Tuning a minibinder against a DUF1795 protein

The target is a DUF1795 domain-containing protein from Sphingomonadaceae.

Target sequence: MIHTASGFRFPAQVAGFTRMKERGSDPSGEYVAIGYERQIGQDDQIIVRIAIVHLVDMTAAEHYTIMKSVAMSHFSAVSVLSETRFSIGGQPDIPGYRGVFAGERGDHSWRFSLTTVDFGFWDGRLASAYPAGRAREAESALDGLLSAFRWQRPVTRVE

Starting binder sequence: MEEIKKAIRERIEKSKSKARKAAYEVALELVEYIERNGYDIKEALKNFLKLPFKPKTKNAEYFKNNPPLMAIVAFAVLKVIEELAKQ

Predicted structure:
Amino acid sequence: MIHTASGFRFPAQVAGFTRMKERGSDPSGEYVAIGYERQIGQDDQIIVRIAIVHLVDMTAAEHYTIMKSVAMSHFSAVSVLSETRFSIGGQPDIPGYRGVFAGERGDHSWRFSLTTVDFGFWDGRLASAYPAGRAREAESALDGLLSAFRWQRPVTRVE
Amino acid sequence: MEEIKKAIRERIEKSKSKARKAAYEVALELVEYIERNGYDIKEALKNFLKLPFKPKTKNAEYFKNNPPLMAIVAFAVLKVIEELAKQ
């Protein structure tokens, strides 16, 4: 699948993840959010939401801070395990921010990961939550996804 | 509140991107909702997840049903407020 406005490619399968069905069209036609799922262990799965968006002027750091607040709102007893700057592999290098957090929901311990990336005109986001007991497998799968997913800088849009 | 709405309207008019125009249109509707219901605008925007926003348009309803999008809209309004405070 290709997001027409940005030119981003969302393959049907990548790094053991399978693209989930879309739930509908964004009214503007210039925002896309795609779910990917993969089995981890014998009886669990990880779901990753990947979004490509151009709505308002914001930096990758601002985007991260905004979405951190949203992600944290789904949990209680939230703690920060790590926050780092990074560049996504592949060509060209793309700067980003990544956080890993712990929290409680539904009588279970969870971890959740948030990544934002700065493509300039377009902003990227990757978000996932997974059981704390599966964190090693889930985070390894996410690392594989990040490495295998082709993060192509979108074509320039006139603004 | 009129200065905030005027600034948002100017951004709608100047936007060439459909996505940006849609986001600022939702921002205007959100500000009008906050004004109509007498909320403190800075507190409402900082705690927008707890705000019982009732959208009037299909576009605003779409954004409300997608919390990441509403978070970006709330941020955009706060940024407008900051810019006006520096004038």

All structures and changes in binding described here are computed predictions, not measurements.

The first round puts leucine in place of the binder's Pro68 and is predicted to diminish binding greatly. The proline, in helix 5, rests against the target's Met67. With leucine, the binder can no longer be placed reliably on the target. The longer side chain may not fit, or proline's rigid backbone may be needed here. The starting design remains the running best.

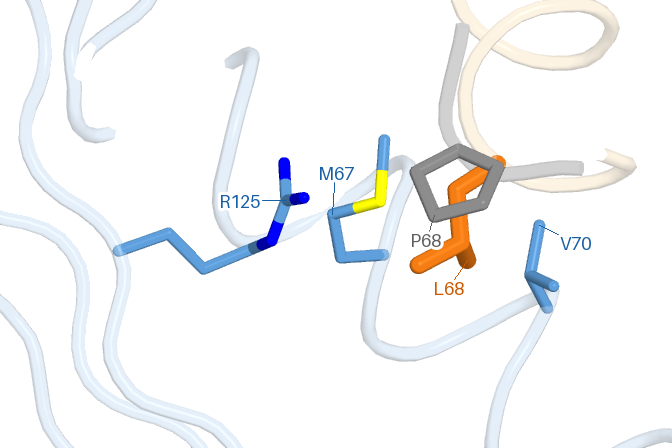
Leucine (orange, the new side chain) in place of Pro68 (gray, the old), with target residues Met67, Val70 and Arg125 in blue. The close-ups each come from a single predicted structure, whose polar contacts are dashed; a bond that most other predictions lack is treated as absent in the text.

Leucine in place of Lys18, in the binder's helix 2, is predicted to leave binding about the same. Both side chains only graze the target's Ser28 and Glu30, so the position is probably too peripheral for its charge to matter much. The mutation is not kept.

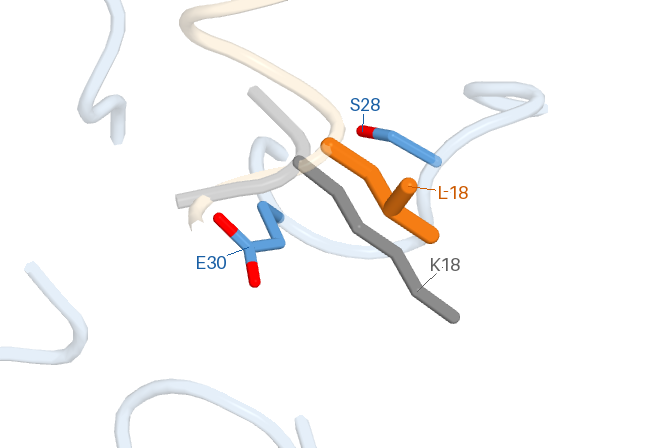
Leucine in place of Lys18, with the target's Ser28 and Glu30.

The next round makes two mutations in helix 5, methionine in place of Leu69 and leucine in place of Phe75, and together they are predicted to boost binding. Each keeps its partners: position 69 lies against the target's Tyr31, and position 75 against its Met58, Glu62 and Ile66. The gains appear elsewhere. The binder's Arg20 adds a hydrogen bond to the backbone of target Leu55, and its Phe48 settles onto target Ile66 and Val70. The reshaped hydrophobic side chains may let the whole binder sit more snugly, though neither can be credited alone. This design becomes the running best.

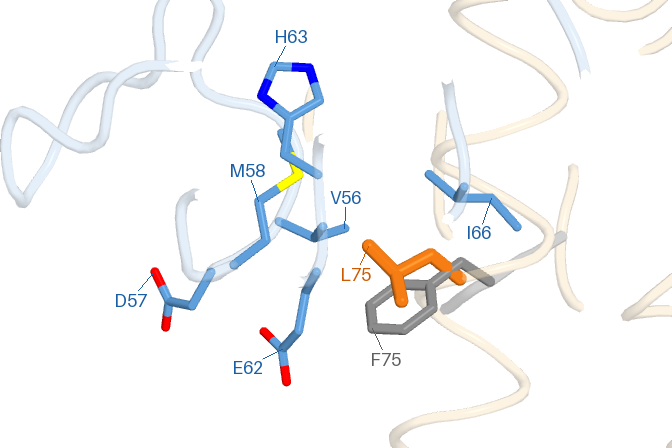
Leucine in place of Phe75, among target residues including Met58, Glu62 and Ile66.

With isoleucine in place of Ala19 and arginine in place of Lys79, binding is predicted to diminish sharply. In helix 2, the alanine only brushes the target, whereas isoleucine presses against target Glu30 and Leu55 and makes a backbone hydrogen bond to Glu30. In helix 5, arginine keeps the salt bridge to target Glu62 but loses lysine's packing there. The binder's Phe48 also leaves target Ile66 and Val70, which suggests that a local gain can come at the cost of the overall fit. Both mutations are dropped.

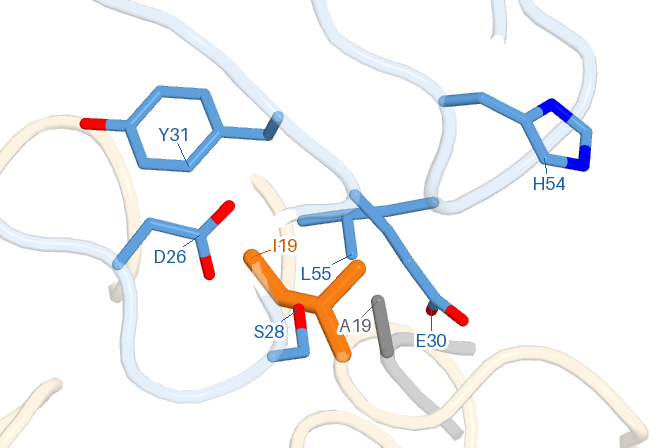
Isoleucine in place of Ala19, with nearby target residues including Glu30 and Leu55.

Lysine in place of Arg20, paired with alanine in place of Pro68, is predicted to diminish binding. From helix 2, the arginine hydrogen-bonds to the target's His54 and Leu55 backbone, lies along its Leu55 and Val56, and forms a salt bridge with its Asp57. Lysine retains only the salt bridge, probably because it lacks arginine's broad, flat group of hydrogen-bond donors. Ala68 still meets target Met67, but the binder's Phe48 loses target Val70. Either mutation could contribute, and neither is kept.

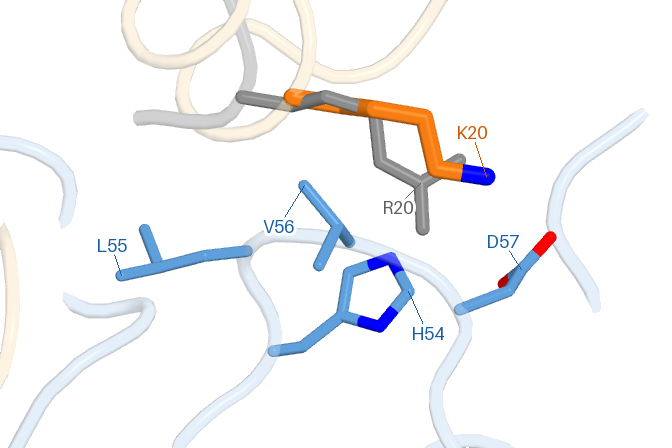
Lysine in place of Arg20, beside the target's His54, Leu55, Val56 and Asp57.

A round with glycine in place of Ala19 and valine in place of Leu75 is predicted to diminish binding greatly. Glycine makes a backbone hydrogen bond to target Glu30, but its flexibility tends to weaken helices. Leucine at 75 spans the target's Met58, Glu62 and Ile66, while the shorter valine reaches only Ile66, and the binder's Phe48 again loses target Val70. Thinner packing and a looser helix are both plausible causes. The running best stands.

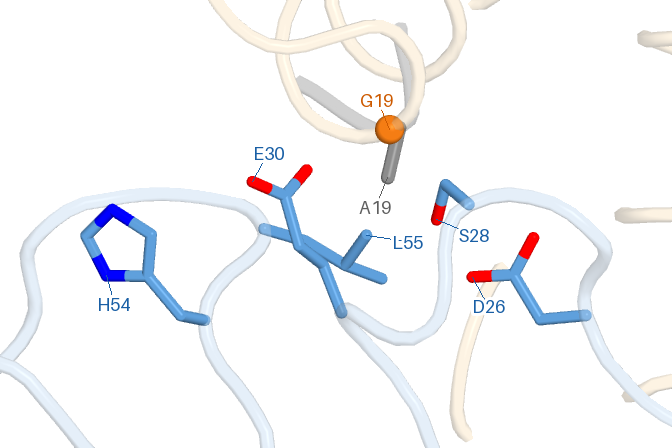
Glycine in place of Ala19, with the target's Asp26, Ser28, Glu30, His54 and Leu55.

Leucine in place of Pro68 now returns on the binder carrying Met69 and Leu75, and it is again predicted to diminish binding severely. Proline's contact with target Met67 gives way to a complex with no dependable arrangement. The neighboring mutations evidently do not make leucine tolerable, and the proline stays.

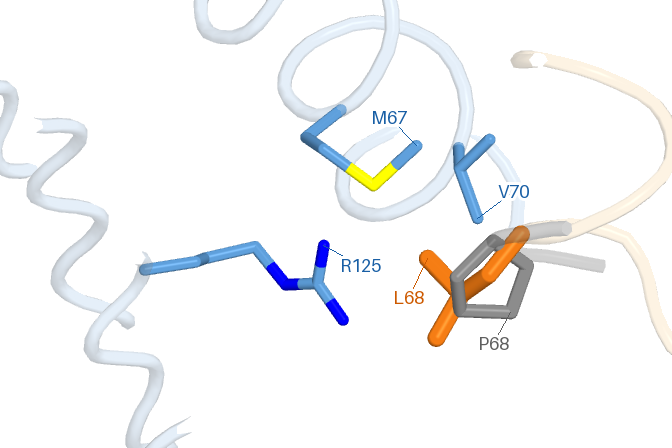
Leucine in place of Pro68, shown with the target's Met67, Val70 and Arg125.

Tyrosine in place of Phe48, in a binder loop, is predicted to diminish binding. Phenylalanine nestles against the target's Ile66 and Val70, whereas tyrosine hardly reaches them. The only chemical difference is a hydroxyl group, which may be hard to accommodate beside these nonpolar side chains. Phe48 is retained.

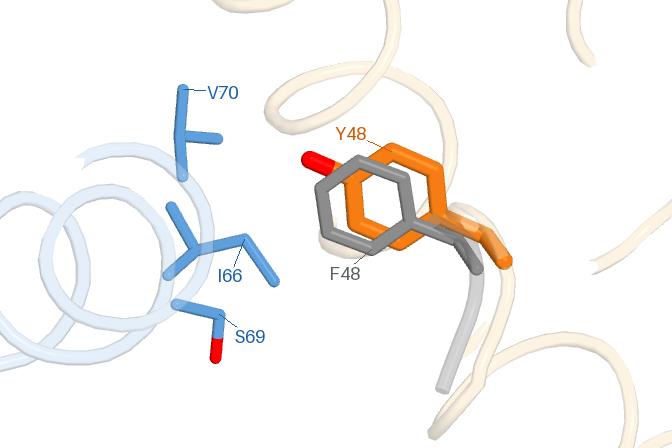
Tyrosine in place of Phe48, near the target's Ile66, Ser69 and Val70.

When arginine goes in place of Ala76 in helix 5, binding is predicted to diminish greatly. The alanine's methyl group sits against target Val56, and with arginine no trustworthy binding position emerges. A long, charged side chain probably cannot fit where the helix passes so close to a hydrophobic residue. The mutation is discarded.

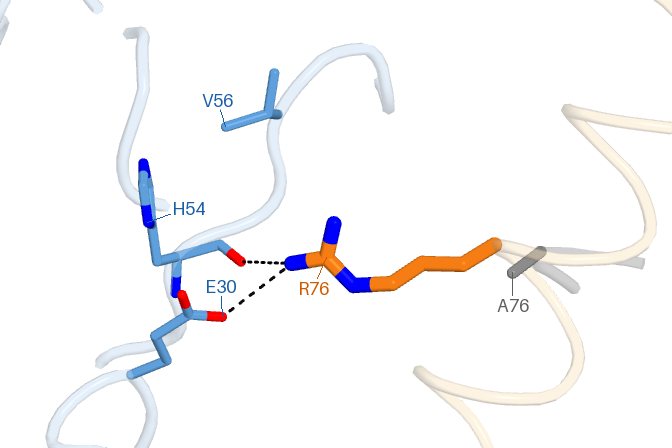
Arginine in place of Ala76, with the target's Glu30, His54 and Val56.

Serine in place of Ala76, together with aspartate in place of Lys79, is also predicted to diminish binding greatly. Beforehand, the alanine touches target Val56 and the lysine forms a salt bridge with target Glu62. Afterward, the complex is too uncertain for contacts to be read. Serine is small but polar, and aspartate would set a negative charge near the glutamate, so either could be responsible. Neither is carried forward.

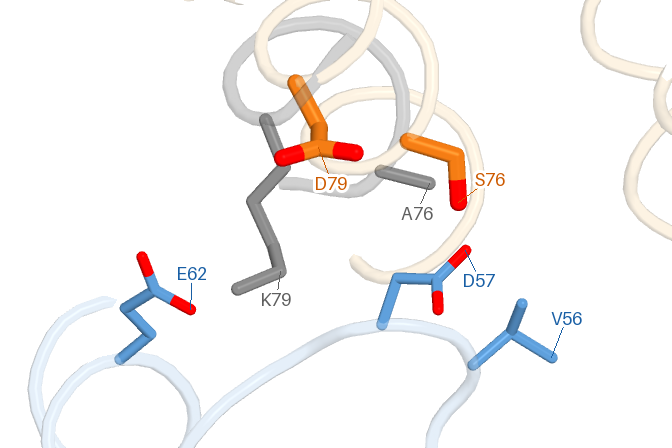
Aspartate in place of Lys79 and serine in place of Ala76, with the target's Val56, Asp57 and Glu62.

Tyrosine in place of Ile72, also in helix 5, is predicted to boost binding. Isoleucine covers the target's Leu55, Val56, Met58 and Met67. Tyrosine gives up Val56, keeps the others, extends to target Val53 and His63, and hydrogen-bonds to His63 and Arg125. This site seems to suit a ring that fills hydrophobic space while presenting a hydroxyl to polar partners. Elsewhere, the binder's Pro68 gains target Val70 and its Leu75 picks up target Val56, although its Arg20 loses the hydrogen bond to the Leu55 backbone. As the round's only mutation, Tyr72 earns the credit and joins the running best.

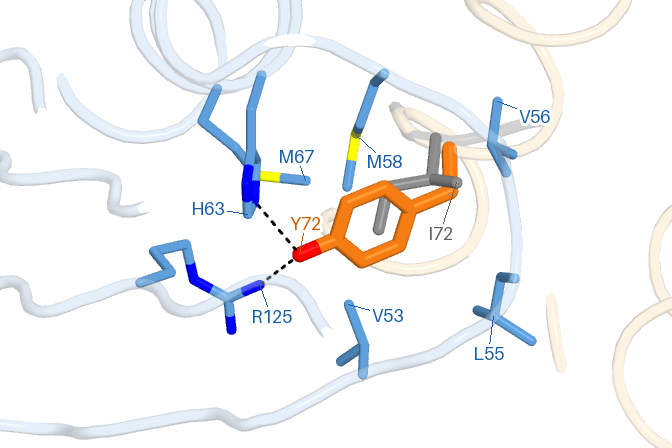
Tyrosine in place of Ile72, among target residues including Val53, Leu55, Met58, His63, Met67 and Arg125.

Putting leucine in place of Ala74 on the same helix is predicted to diminish binding. Alanine only skims target Ile66, and leucine makes full contact with it. The binder's Arg20 also regains its bond to the backbone of target Leu55. However, the binder's Ala71 and Phe48 both lose Ile66, and Phe48 loses target Val70 too. Leucine appears to compete for a surface that its neighbors already cover, and it is not kept.

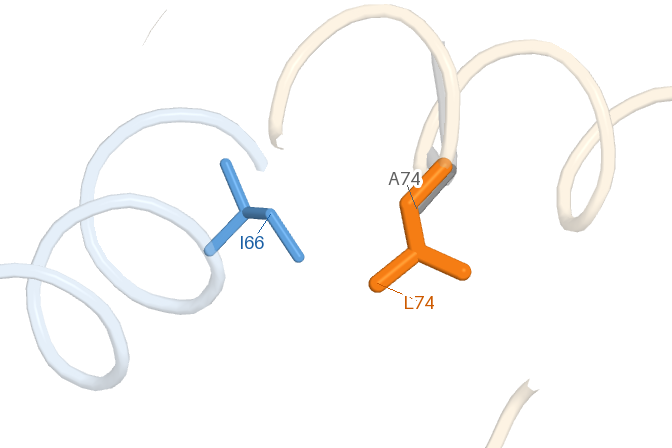
Leucine in place of Ala74, next to the target's Ile66.

Leucine in place of Ala23 and valine in place of Ile41 are together predicted to boost binding. In helix 2, alanine scarcely reaches target Leu55, while leucine packs against it. Position 41, in helix 3, has no lasting target contact with either side chain. The binder's Arg20 and Lys79 gain hydrogen bonds to the backbones of target His54 and Asp57, respectively, and its Leu49 meets target Val70. In exchange, Ala19 lets go of target Glu30, and Arg20 of target Val56. Filling the gap beside Leu55 is a plausible explanation, but the effects of the mutations cannot be separated. Both enter the running best.

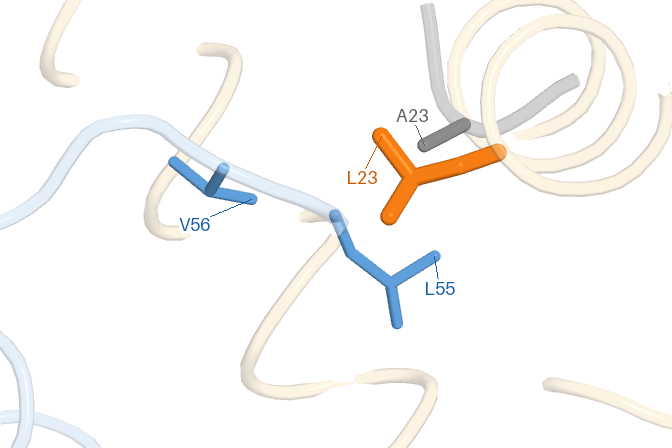
Leucine in place of Ala23, with the target's Leu55 and Val56.

Glutamate in place of Leu49, combined with histidine in place of Lys79, is predicted to diminish binding sharply. The loop leucine lies on the target's Ser69 and Val70, whereas glutamate touches Ser69 and Ser73, leaving the hydrophobic valine. Histidine keeps the bond to the backbone of target Asp57, but offers target Glu62 a hydrogen bond instead of a salt bridge. The binder's Pro68 and Tyr72 lose target Val70 and Leu55, respectively, although its Ala19 returns to Glu30. Lost packing and lost charge pairing may both count, and the running best is unchanged.

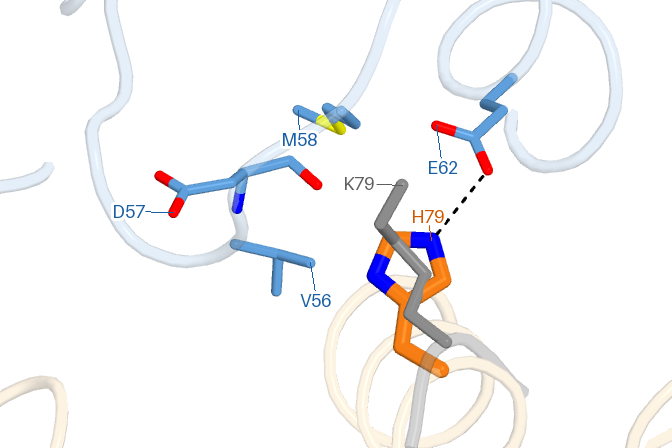
Histidine in place of Lys79, with the target's Val56, Asp57, Met58 and Glu62.

Another round places tryptophan in place of Phe48 and arginine in place of Ala71, and is predicted to diminish binding greatly. The original residues share a hydrophobic patch, Phe48 on target Ile66 and Val70 and Ala71 on target Ile66 and Met67. The mutant finds no convincing placement. Added bulk, a buried charge or both may be the cause, and the pair is set aside.

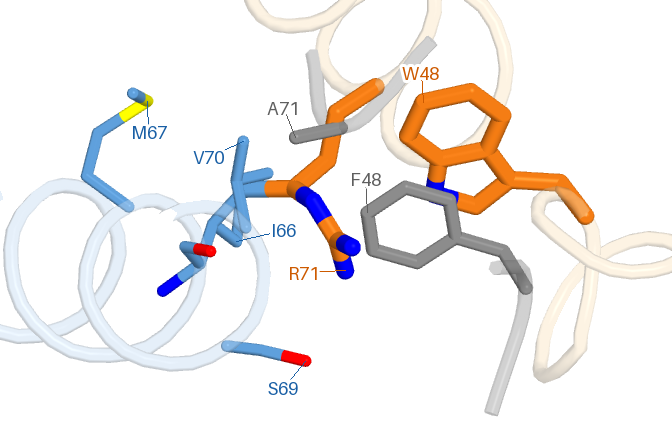
Arginine in place of Ala71 and tryptophan in place of Phe48, with the target's Ile66, Met67, Ser69 and Val70.

Valine in place of Ala71, on its own, is predicted to diminish binding severely. From helix 5, valine keeps alanine's contacts with target Ile66 and Met67 and adds Val70. Yet the binder's Phe48 loses Ile66 and Val70, and its Pro67 loses Val70 as well. New contacts from helix 2 to target Glu30 and Val56 do not compensate. Even modest extra bulk seems to crowd out the neighbors, so Ala71 stays.

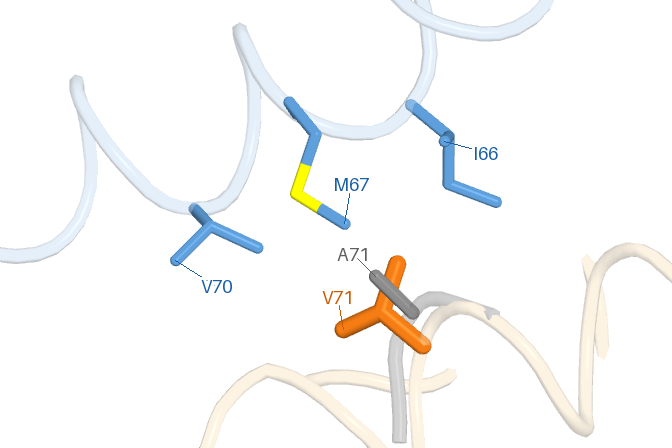
Valine in place of Ala71, with the target's Ile66, Met67 and Val70.

The best design overall carries Leu23, Val41, Met69, Tyr72 and Leu75. Together these mutations are predicted to boost binding greatly over the start, and the interface is modelled with confidence.

Final binder sequence: MEEIKKAIRERIEKSKSKARKALYEVALELVEYIERNGYDVKEALKNFLKLPFKPKTKNAEYFKNNPPMMAYVALAVLKVIEELAKQ

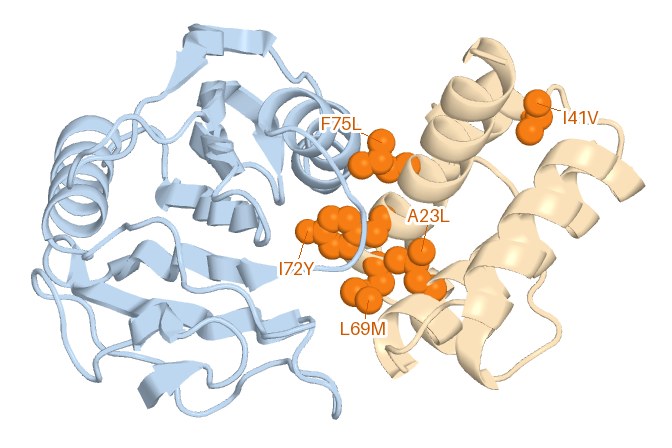
The final complex, with the target in pale blue, the binder in pale orange and side chains that differ from the start as orange spheres.

The predictions favor a binder that covers the target's hydrophobic surface around Leu55, Val56, Met58, Ile66, Met67 and Val70 while pairing with the polar groups nearby. On the binder's helix 5, that means tyrosine at 72 for packing and hydrogen bonds, proline at 68, and small, nonpolar alanines at 71, 74 and 76. Methionine at 69 and leucine at 75 and 23 supply further packing, though each is tested only alongside another mutation. In the binder's loop, Phe48 and Leu49 cover the region around target Val70. Arginine at 20 and lysine at 79 appear to suit the target's Asp57 and Glu62, combining salt bridges with hydrogen bonds to its backbone.

The predictions disfavor leucine at 68, polar or charged groups against the hydrophobic surface without a partner, and extra bulk at 71, 74 or 76. They favor adding a contact only where there is room for it without pushing Phe48 and its neighbors off the target.